The binder, an antibody Fv, covered a surface of the bacterial FAD assembly factor SdhE made up of the N-terminus, several helical stretches and their adjoining loops. This surface mixed hydrophobic side chains with acidic and basic ones.

Target sequence: MDIHNKARIHWACRRGMRELDISIMPFFEHEYDSLSDEEKRIFVRLLQSDDPDLFNWLMNHGKPADAELEQMVRLIQTRNRERGPVAI

Starting design: VH: QVQLVQSGAEVKKPGSSVKVSCKASGGFADRGAISWVRQAPGQGLEWMGWILPKEGKTNYAQKFQGRVIITADESSNTAYMELNSLKSEDTAVYYCAKSYYHYDVYGRLKVSLRHDIWGQGTMVTVSS VL: DIVLTQTPLSLPVSLGDQASISCRSSQSLEDDYGITYLHWYLQKPGQSPKLLIYKVLNRASGVPDRFSGSGSGTDFTLKISRVEAEDLGVYFCSQVNSGGIGTFGAGTKLELK

Folding the sequences together gives this model.
Amino acid sequence: MDIHNKARIHWACRRGMRELDISIMPFFEHEYDSLSDEEKRIFVRLLQSDDPDLFNWLMNHGKPADAELEQMVRLIQTRNRERGPVAI
Amino acid sequence: QVQLVQSGAEVKKPGSSVKVSCKASGGFADRGAISWVRQAPGQGLEWMGWILPKEGKTNYAQKFQGRVIITADESSNTAYMELNSLKSEDTAVYYCAKSYYHYDVYGRLKVSLRHDIWGQGTMVTVSS
Amino acid sequence: DIVLTQTPLSLPVSLGDQASISCRSSQSLEDDYGITYLHWYLQKPGQSPKLLIYKVLNRASGVPDRFSGSGSGTDFTLKISRVEAEDLGVYFCSQVNSGGIGTFGAGTKLELK
Repeated sequence: MDIHNKARIHWACRRGMRELDISIMPFFEHEYDSLSDEEKRIFVRLLQSDDPDLFNWLMNHGKPADAELEQMVRLIQTRNRERGPVAI
Repeated sequence: QVQLVQSGAEVKKPGSSVKVSCKASGGFADRGAISWVRQAPGQGLEWMGWILPKEGKTNYAQKFQGRVIITADESSNTAYMELNSLKSEDTAVYYCAKSYYHYDVYGRLKVSLRHDIWGQGTMVTVSS
Repeated sequence: DIVLTQTPLSLPVSLGDQASISCRSSQSLEDDYGITYLHWYLQKPGQSPKLLIYKVLNRASGVPDRFSGSGSGTDFTLKISRVEAEDLGVYFCSQVNSGGIGTFGAGTKLELK
């Protein structure tokens, strides 16, 4: 799994739903470099989820069955909230 | 909430063709896929193929390659499945179903084929 | 094509029983991200199939927690902890391979004794 090709990961962050694009892309742009290699692998694995799952999880409508993915979803939410209201 | 509404039942003669429609209320998702799945009376489910309506890309099960054509019309939010050279064993209920796709970090297409929304089914009867 | 073999083909139960349905694939269903595209559906008589479980473990929206999925590699199981009348019908497993080709198991009919 290539966690270092940021251009490709950036492209994979583009989902086509506005709600996903304003959550996932700002997290990648501001926080990805600060993640550990293991956290980066989990983030890339999260991007393999279907759009309705990502949407529901980030909107707190259910959670991933996988604990690592759940923790990553919560990390995304926390970092986005702490960074404040930044328009994309 | 997306609904898939299919065209009505059809009775066809062997050797003819059928074209079943599937309208997606609320439109196609940007990363949506539409599968066609059939079920002969008293039998199991048989995947026929999918289309990515936004891209026009299709994929077919080997059994149907050369006989099935799946298309989509974005302006009417409708997918179509056409099955040619009909035989009596093509008598079945034909379903459309919605799934999702994305591109991975290597640019590879990934279609999940989890079908969380199904049309009501269209009975196609092929009899002489 | 990947073959999915379901056992049993018919499963007679009493209401309140635990039920267990197996799906075995002809090859591993896990991709290079560690994701397994194995799904379960219920089809009640006269109805379209309904998604129950996707990617082995995940319950679809509105599916009760008496349904659970498990397994890895080539062996997968759907369990119902306490069968209710609304659970009767035919259960199908399905998969998609790396080439985007899907297949279904033959189905398991859950029916009253």

All structures and binding outcomes described here were computed, and none was measured. Binder residues carry the prefix H: (heavy chain) or L: (light chain), target residues carry none, and numbering is sequential along each chain. Each candidate was built on the baseline, the best design up to that point.

The first candidate was L:Y33F + L:Y54N + L:N58H. L:Y33, in CDR-L1, had rested on M1 and Q48, framework residue L:Y54 had lain against D53 and hydrogen-bonded to it, and L:N58, in CDR-L2, had grazed A65. The result was a predicted loss. L:F33 added V44 and L:H58 met W57, but L:N54 kept only the hydrogen bond, and H:Y106 stopped packing against D2. Reduced packing may have outweighed the additions, although no change was isolated.

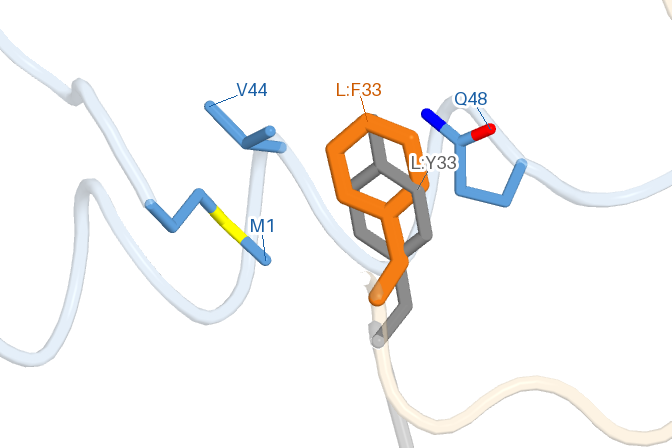
L:Y33F beside M1, V44 and Q48, with the old side chain gray, the new one orange and target residues blue. Throughout, dashed lines are the polar contacts of just the one model drawn; only those that persist from model to model count as bonds in the text.

Next came H:D30R + H:Y106H + L:I35F. H:D30 (CDR-H1) had touched G16, H:Y106 (CDR-H3) had leaned on D2 and bonded to its backbone, and L:I35 (CDR-L1) had contacted Q48. Predicted binding was about the same, and the baseline stayed. H:R30 added a salt bridge to D21 and a hydrogen bond to the R15 backbone, H:H106 traded D2 for R8, and L:F35 reached R45. H:S112 lost its hydrogen bond to D50, so gains and losses possibly cancelled.

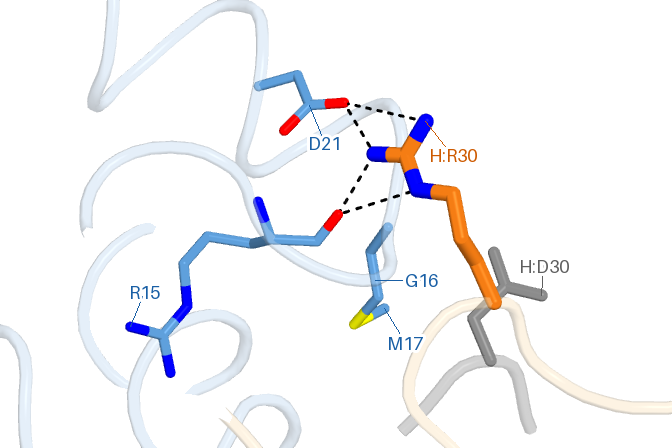
H:D30R with R15, G16, M17 and D21.

L:Y33N alone put a small amide in place of the ring lying on M1 and Q48. This candidate was predicted to bind worse. L:N33 reached only Q48, while in CDR-H3, H:H102 lost its hydrogen bond to Q48, H:Y100 left D50 and H:V105 left I9. The ring probably both covered M1 and helped seat the neighbouring loop.

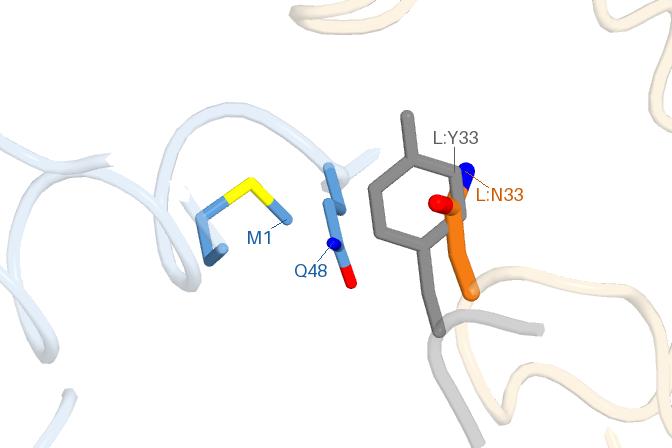
L:Y33N near M1 and Q48, with the old binder laid onto the new pose.

L:I35L moved the branch point of a side chain that sat against Q48. Predicted binding hardly shifted, and the change was not kept. Leucine made the same contact, suggesting that the exact shape of this hydrophobic residue mattered little.

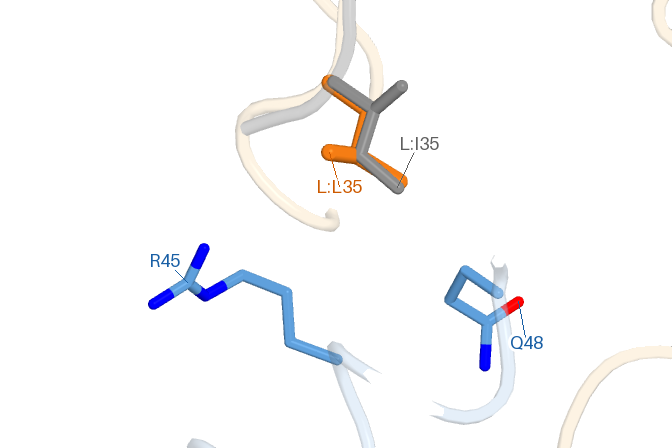
L:I35L alongside R45 and Q48.

H:G107A + L:Y33R + L:Y54R altered a CDR-H3 glycine that brushed W11 and the tyrosines facing M1, Q48 and D53. A large predicted loss followed. H:A107 settled against W11 and L:R54 formed a salt bridge with D53, but L:R33 lost M1 and H:Y106 separated from D2. The new charge pair apparently could not make up for a looser fit at the target's N-terminus.

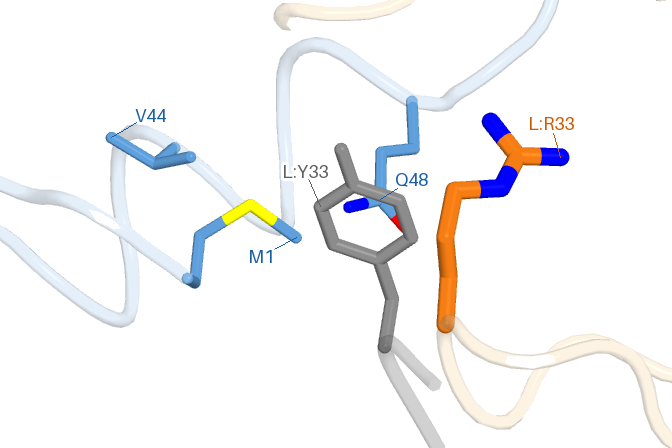
L:Y33R with M1, V44 and Q48.

In H:D104V + L:Y33F + L:I35S, the original CDR-H3 aspartate had only skimmed W11 and Q48, whereas both light-chain residues had pressed on Q48, and L:Y33 also on M1. The candidate was predicted to bind far worse. It could not be placed reliably on the target, so no contacts explained the result. Serine may have removed useful hydrophobic surface, or valine may have disturbed the loop.

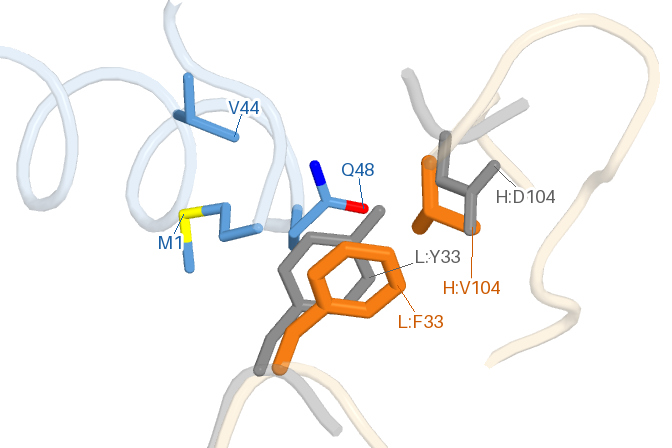
L:Y33F and H:D104V near M1, V44 and Q48, with the candidate laid onto the baseline pose.

H:R114L + L:Y33E + L:Y54F replaced the CDR-H3 arginine that formed salt bridges with D50 and D53, together with the same two tyrosines facing M1, Q48 and D53. The predicted loss was large, and no dependable pose emerged. Removing a positive charge and a hydroxyl beside the aspartates while adding a negative charge plausibly suited this acidic region poorly, but the individual effects could not be separated.

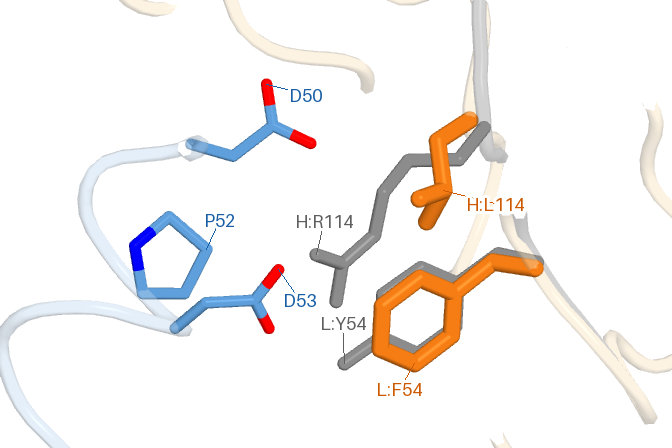
L:Y54F and H:R114L near D50, P52 and D53, with the candidate laid onto the baseline pose.

L:Y33D + L:Y54L exchanged the ring on M1 and Q48 for a short acid, and the ring on D53 for an aliphatic group. The pair was predicted to bind worse. L:D33 and L:L54 scarcely reached Q48 and D53, respectively, while H:Y103 left W11 and H:V105 left I9. Both replacements were probably too short to fill the space that tyrosine had occupied.

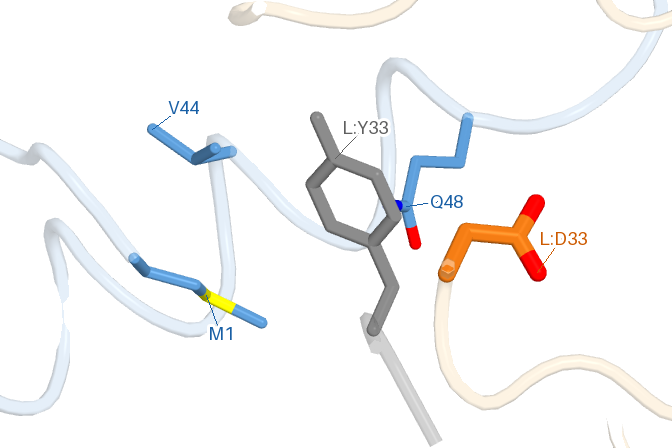
L:Y33D beside M1, V44 and Q48.

H:V105I enlarged the CDR-H3 residue lying against I9 and V44. It gave a predicted gain and became the baseline. Isoleucine retained both contacts and also reached D2, so its extra carbon likely filled this largely hydrophobic site more completely.

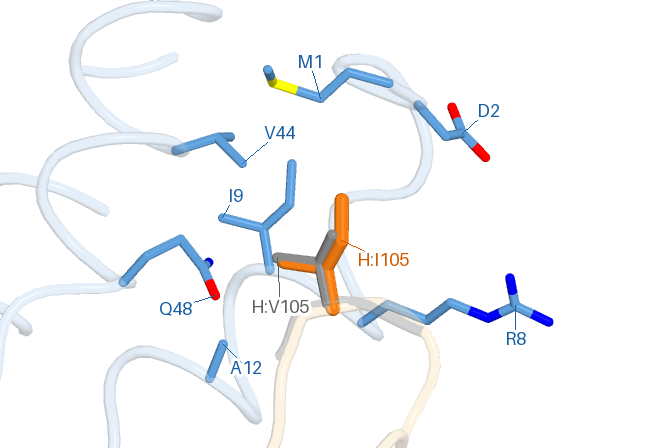
H:V105I among target residues including D2, I9, A12 and V44.

H:R114K + L:A60G changed the cation paired with D50 and D53 and a CDR-L2 residue with no stable target contact. The candidate was predicted to bind better, and both changes were carried forward. H:K114 kept both salt bridges, L:G60 remained unengaged, and L:K55 lost its salt bridge to D50. These contacts did not explain the improvement.

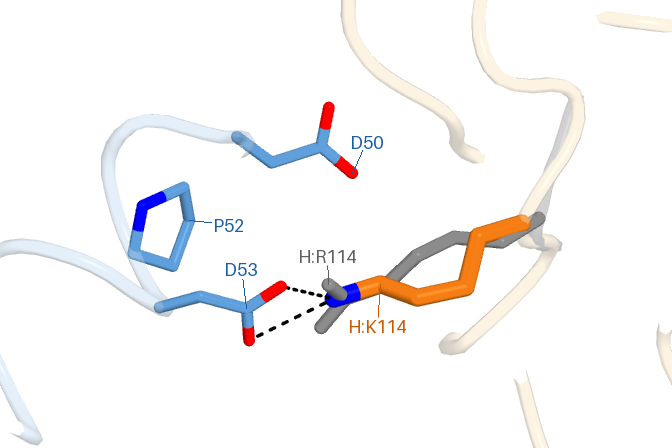
H:R114K with D50, P52 and D53.

H:R31D + H:I105A + H:S112K involved a CDR-H1 arginine that grazed R14, R15 and D51, the isoleucine on D2, I9 and V44, and the CDR-H3 serine bonded to D50. The outcome was a large predicted loss, with no trustworthy model of the complex. Alanine may have left the hydrophobic site underfilled, and lysine may have been too long for the serine's place, but neither was tested alone.

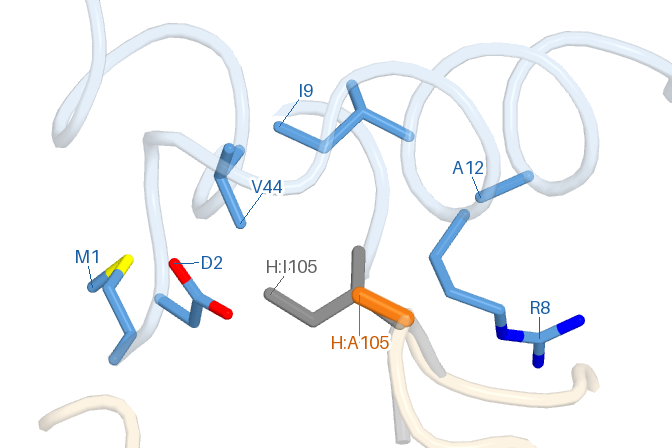
H:I105A near D2, I9 and V44, with the candidate laid onto the baseline pose.

Before H:D30S + H:L52V + H:H115F, H:D30 was making only glancing contact with G16, and neither H:L52 (CDR-H2) nor H:H115 (CDR-H3) engaged the target consistently. A predicted gain brought all three changes into the baseline. H:S30 hydrogen-bonded to the G16 backbone and H:R31 settled on R15, although H:Y103 left W11. A small neutral hydroxyl may have suited this target loop, but H:V52 and H:F115, still without steady contacts, could have contributed indirectly.

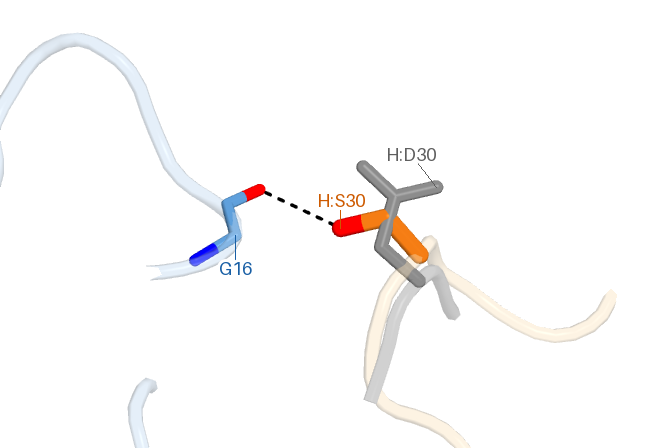
H:D30S next to G16.

H:R31L substituted leucine for the arginine now resting on R15. It was predicted to bind worse. Leucine made no lasting contact, and the bond from H:S30 to G16 disappeared, suggesting that the long arginine side chain had helped hold CDR-H1 against the target.

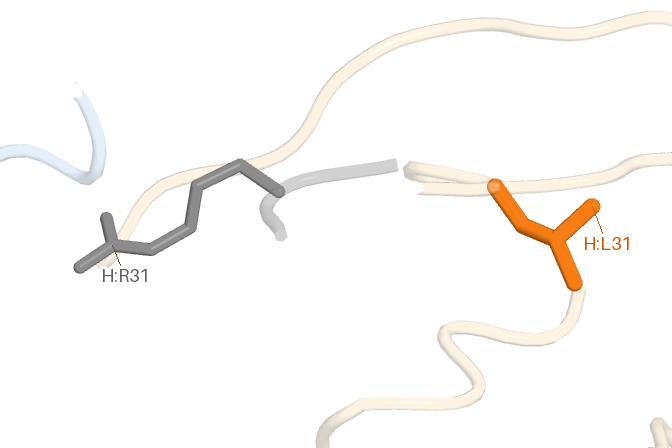
H:R31L, with the old binder laid onto the new pose and no target residue close enough to be drawn.

H:Y106E put an acid in place of the tyrosine bonded to the D2 backbone. Predicted binding was essentially unchanged, and the baseline was retained. H:E106 merely brushed R8, and H:I105 lost D2 as well, implying that the D2 contacts were dispensable in this setting.

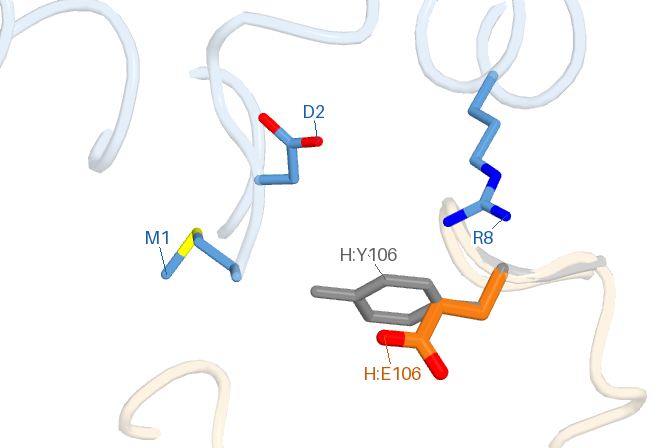
H:Y106E near M1, D2 and R8.

H:Y106H + L:Y54L replaced the tyrosines that hydrogen-bonded to the D2 backbone and to D53. This candidate was predicted to bind far worse. H:H106 bonded to R8, H:I105 lost D2, and L:L54 hardly reached D53. Because H:Y106 had tolerated replacement elsewhere, losing the ring and hydroxyl at D53 was the likelier cause. The contacts did not show why this loss was large when that of L:Y33D + L:Y54L was not.

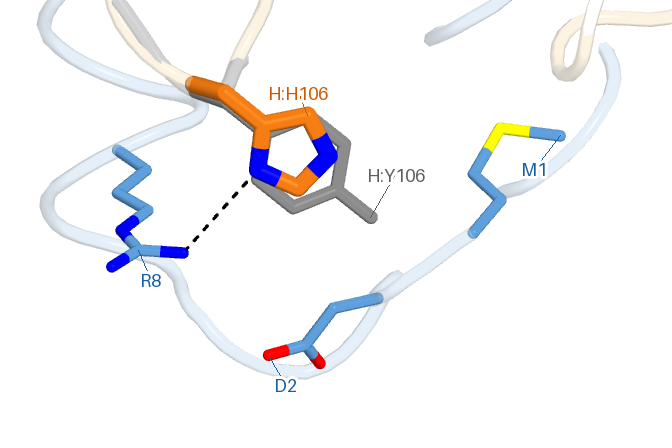
H:Y106H near M1, D2 and R8.

The best design overall carried H:D30S + H:L52V + H:V105I + H:R114K + H:H115F + L:A60G. It was predicted to bind far better than the starting design, and its interface was modelled with confidence.

Final design: VH: QVQLVQSGAEVKKPGSSVKVSCKASGGFASRGAISWVRQAPGQGLEWMGWIVPKEGKTNYAQKFQGRVIITADESSNTAYMELNSLKSEDTAVYYCAKSYYHYDIYGRLKVSLKFDIWGQGTMVTVSS VL: DIVLTQTPLSLPVSLGDQASISCRSSQSLEDDYGITYLHWYLQKPGQSPKLLIYKVLNRGSGVPDRFSGSGSGTDFTLKISRVEAEDLGVYFCSQVNSGGIGTFGAGTKLELK

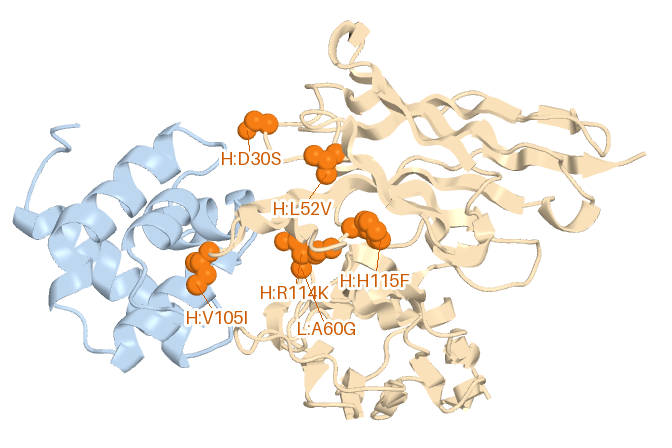
The final complex, with the target pale blue, the binder pale orange and side chains that differ from the start as orange spheres.

Against this target, the predictions favored a well-filled hydrophobic site at I9 and V44, where H:V105I was the only change to give a predicted gain on its own. At D50 and D53, the preferred designs offered a positive charge (H:K114) and hydroxyl groups (H:S112 and L:Y54). They also retained H:Y100 against D50 and P52, and H:H102 at Q48, although neither was varied. Tyrosine was favored at L:Y33, spanning M1, V44 and Q48, with isoleucine or leucine nearby at L:I35. The loop at R15 and G16 appeared best served by the long H:R31 beside a small polar H:S30, while H:Y106 was comparatively permissive.

The predictions argued against replacing L:Y33 or L:Y54, since every candidate that did so fared worse, although L:Y54 was never changed alone. They also disfavored leucine at H:R31 and, on evidence from combined changes only, shrinking H:I105, enlarging H:S112 or removing the positive charge at H:K114.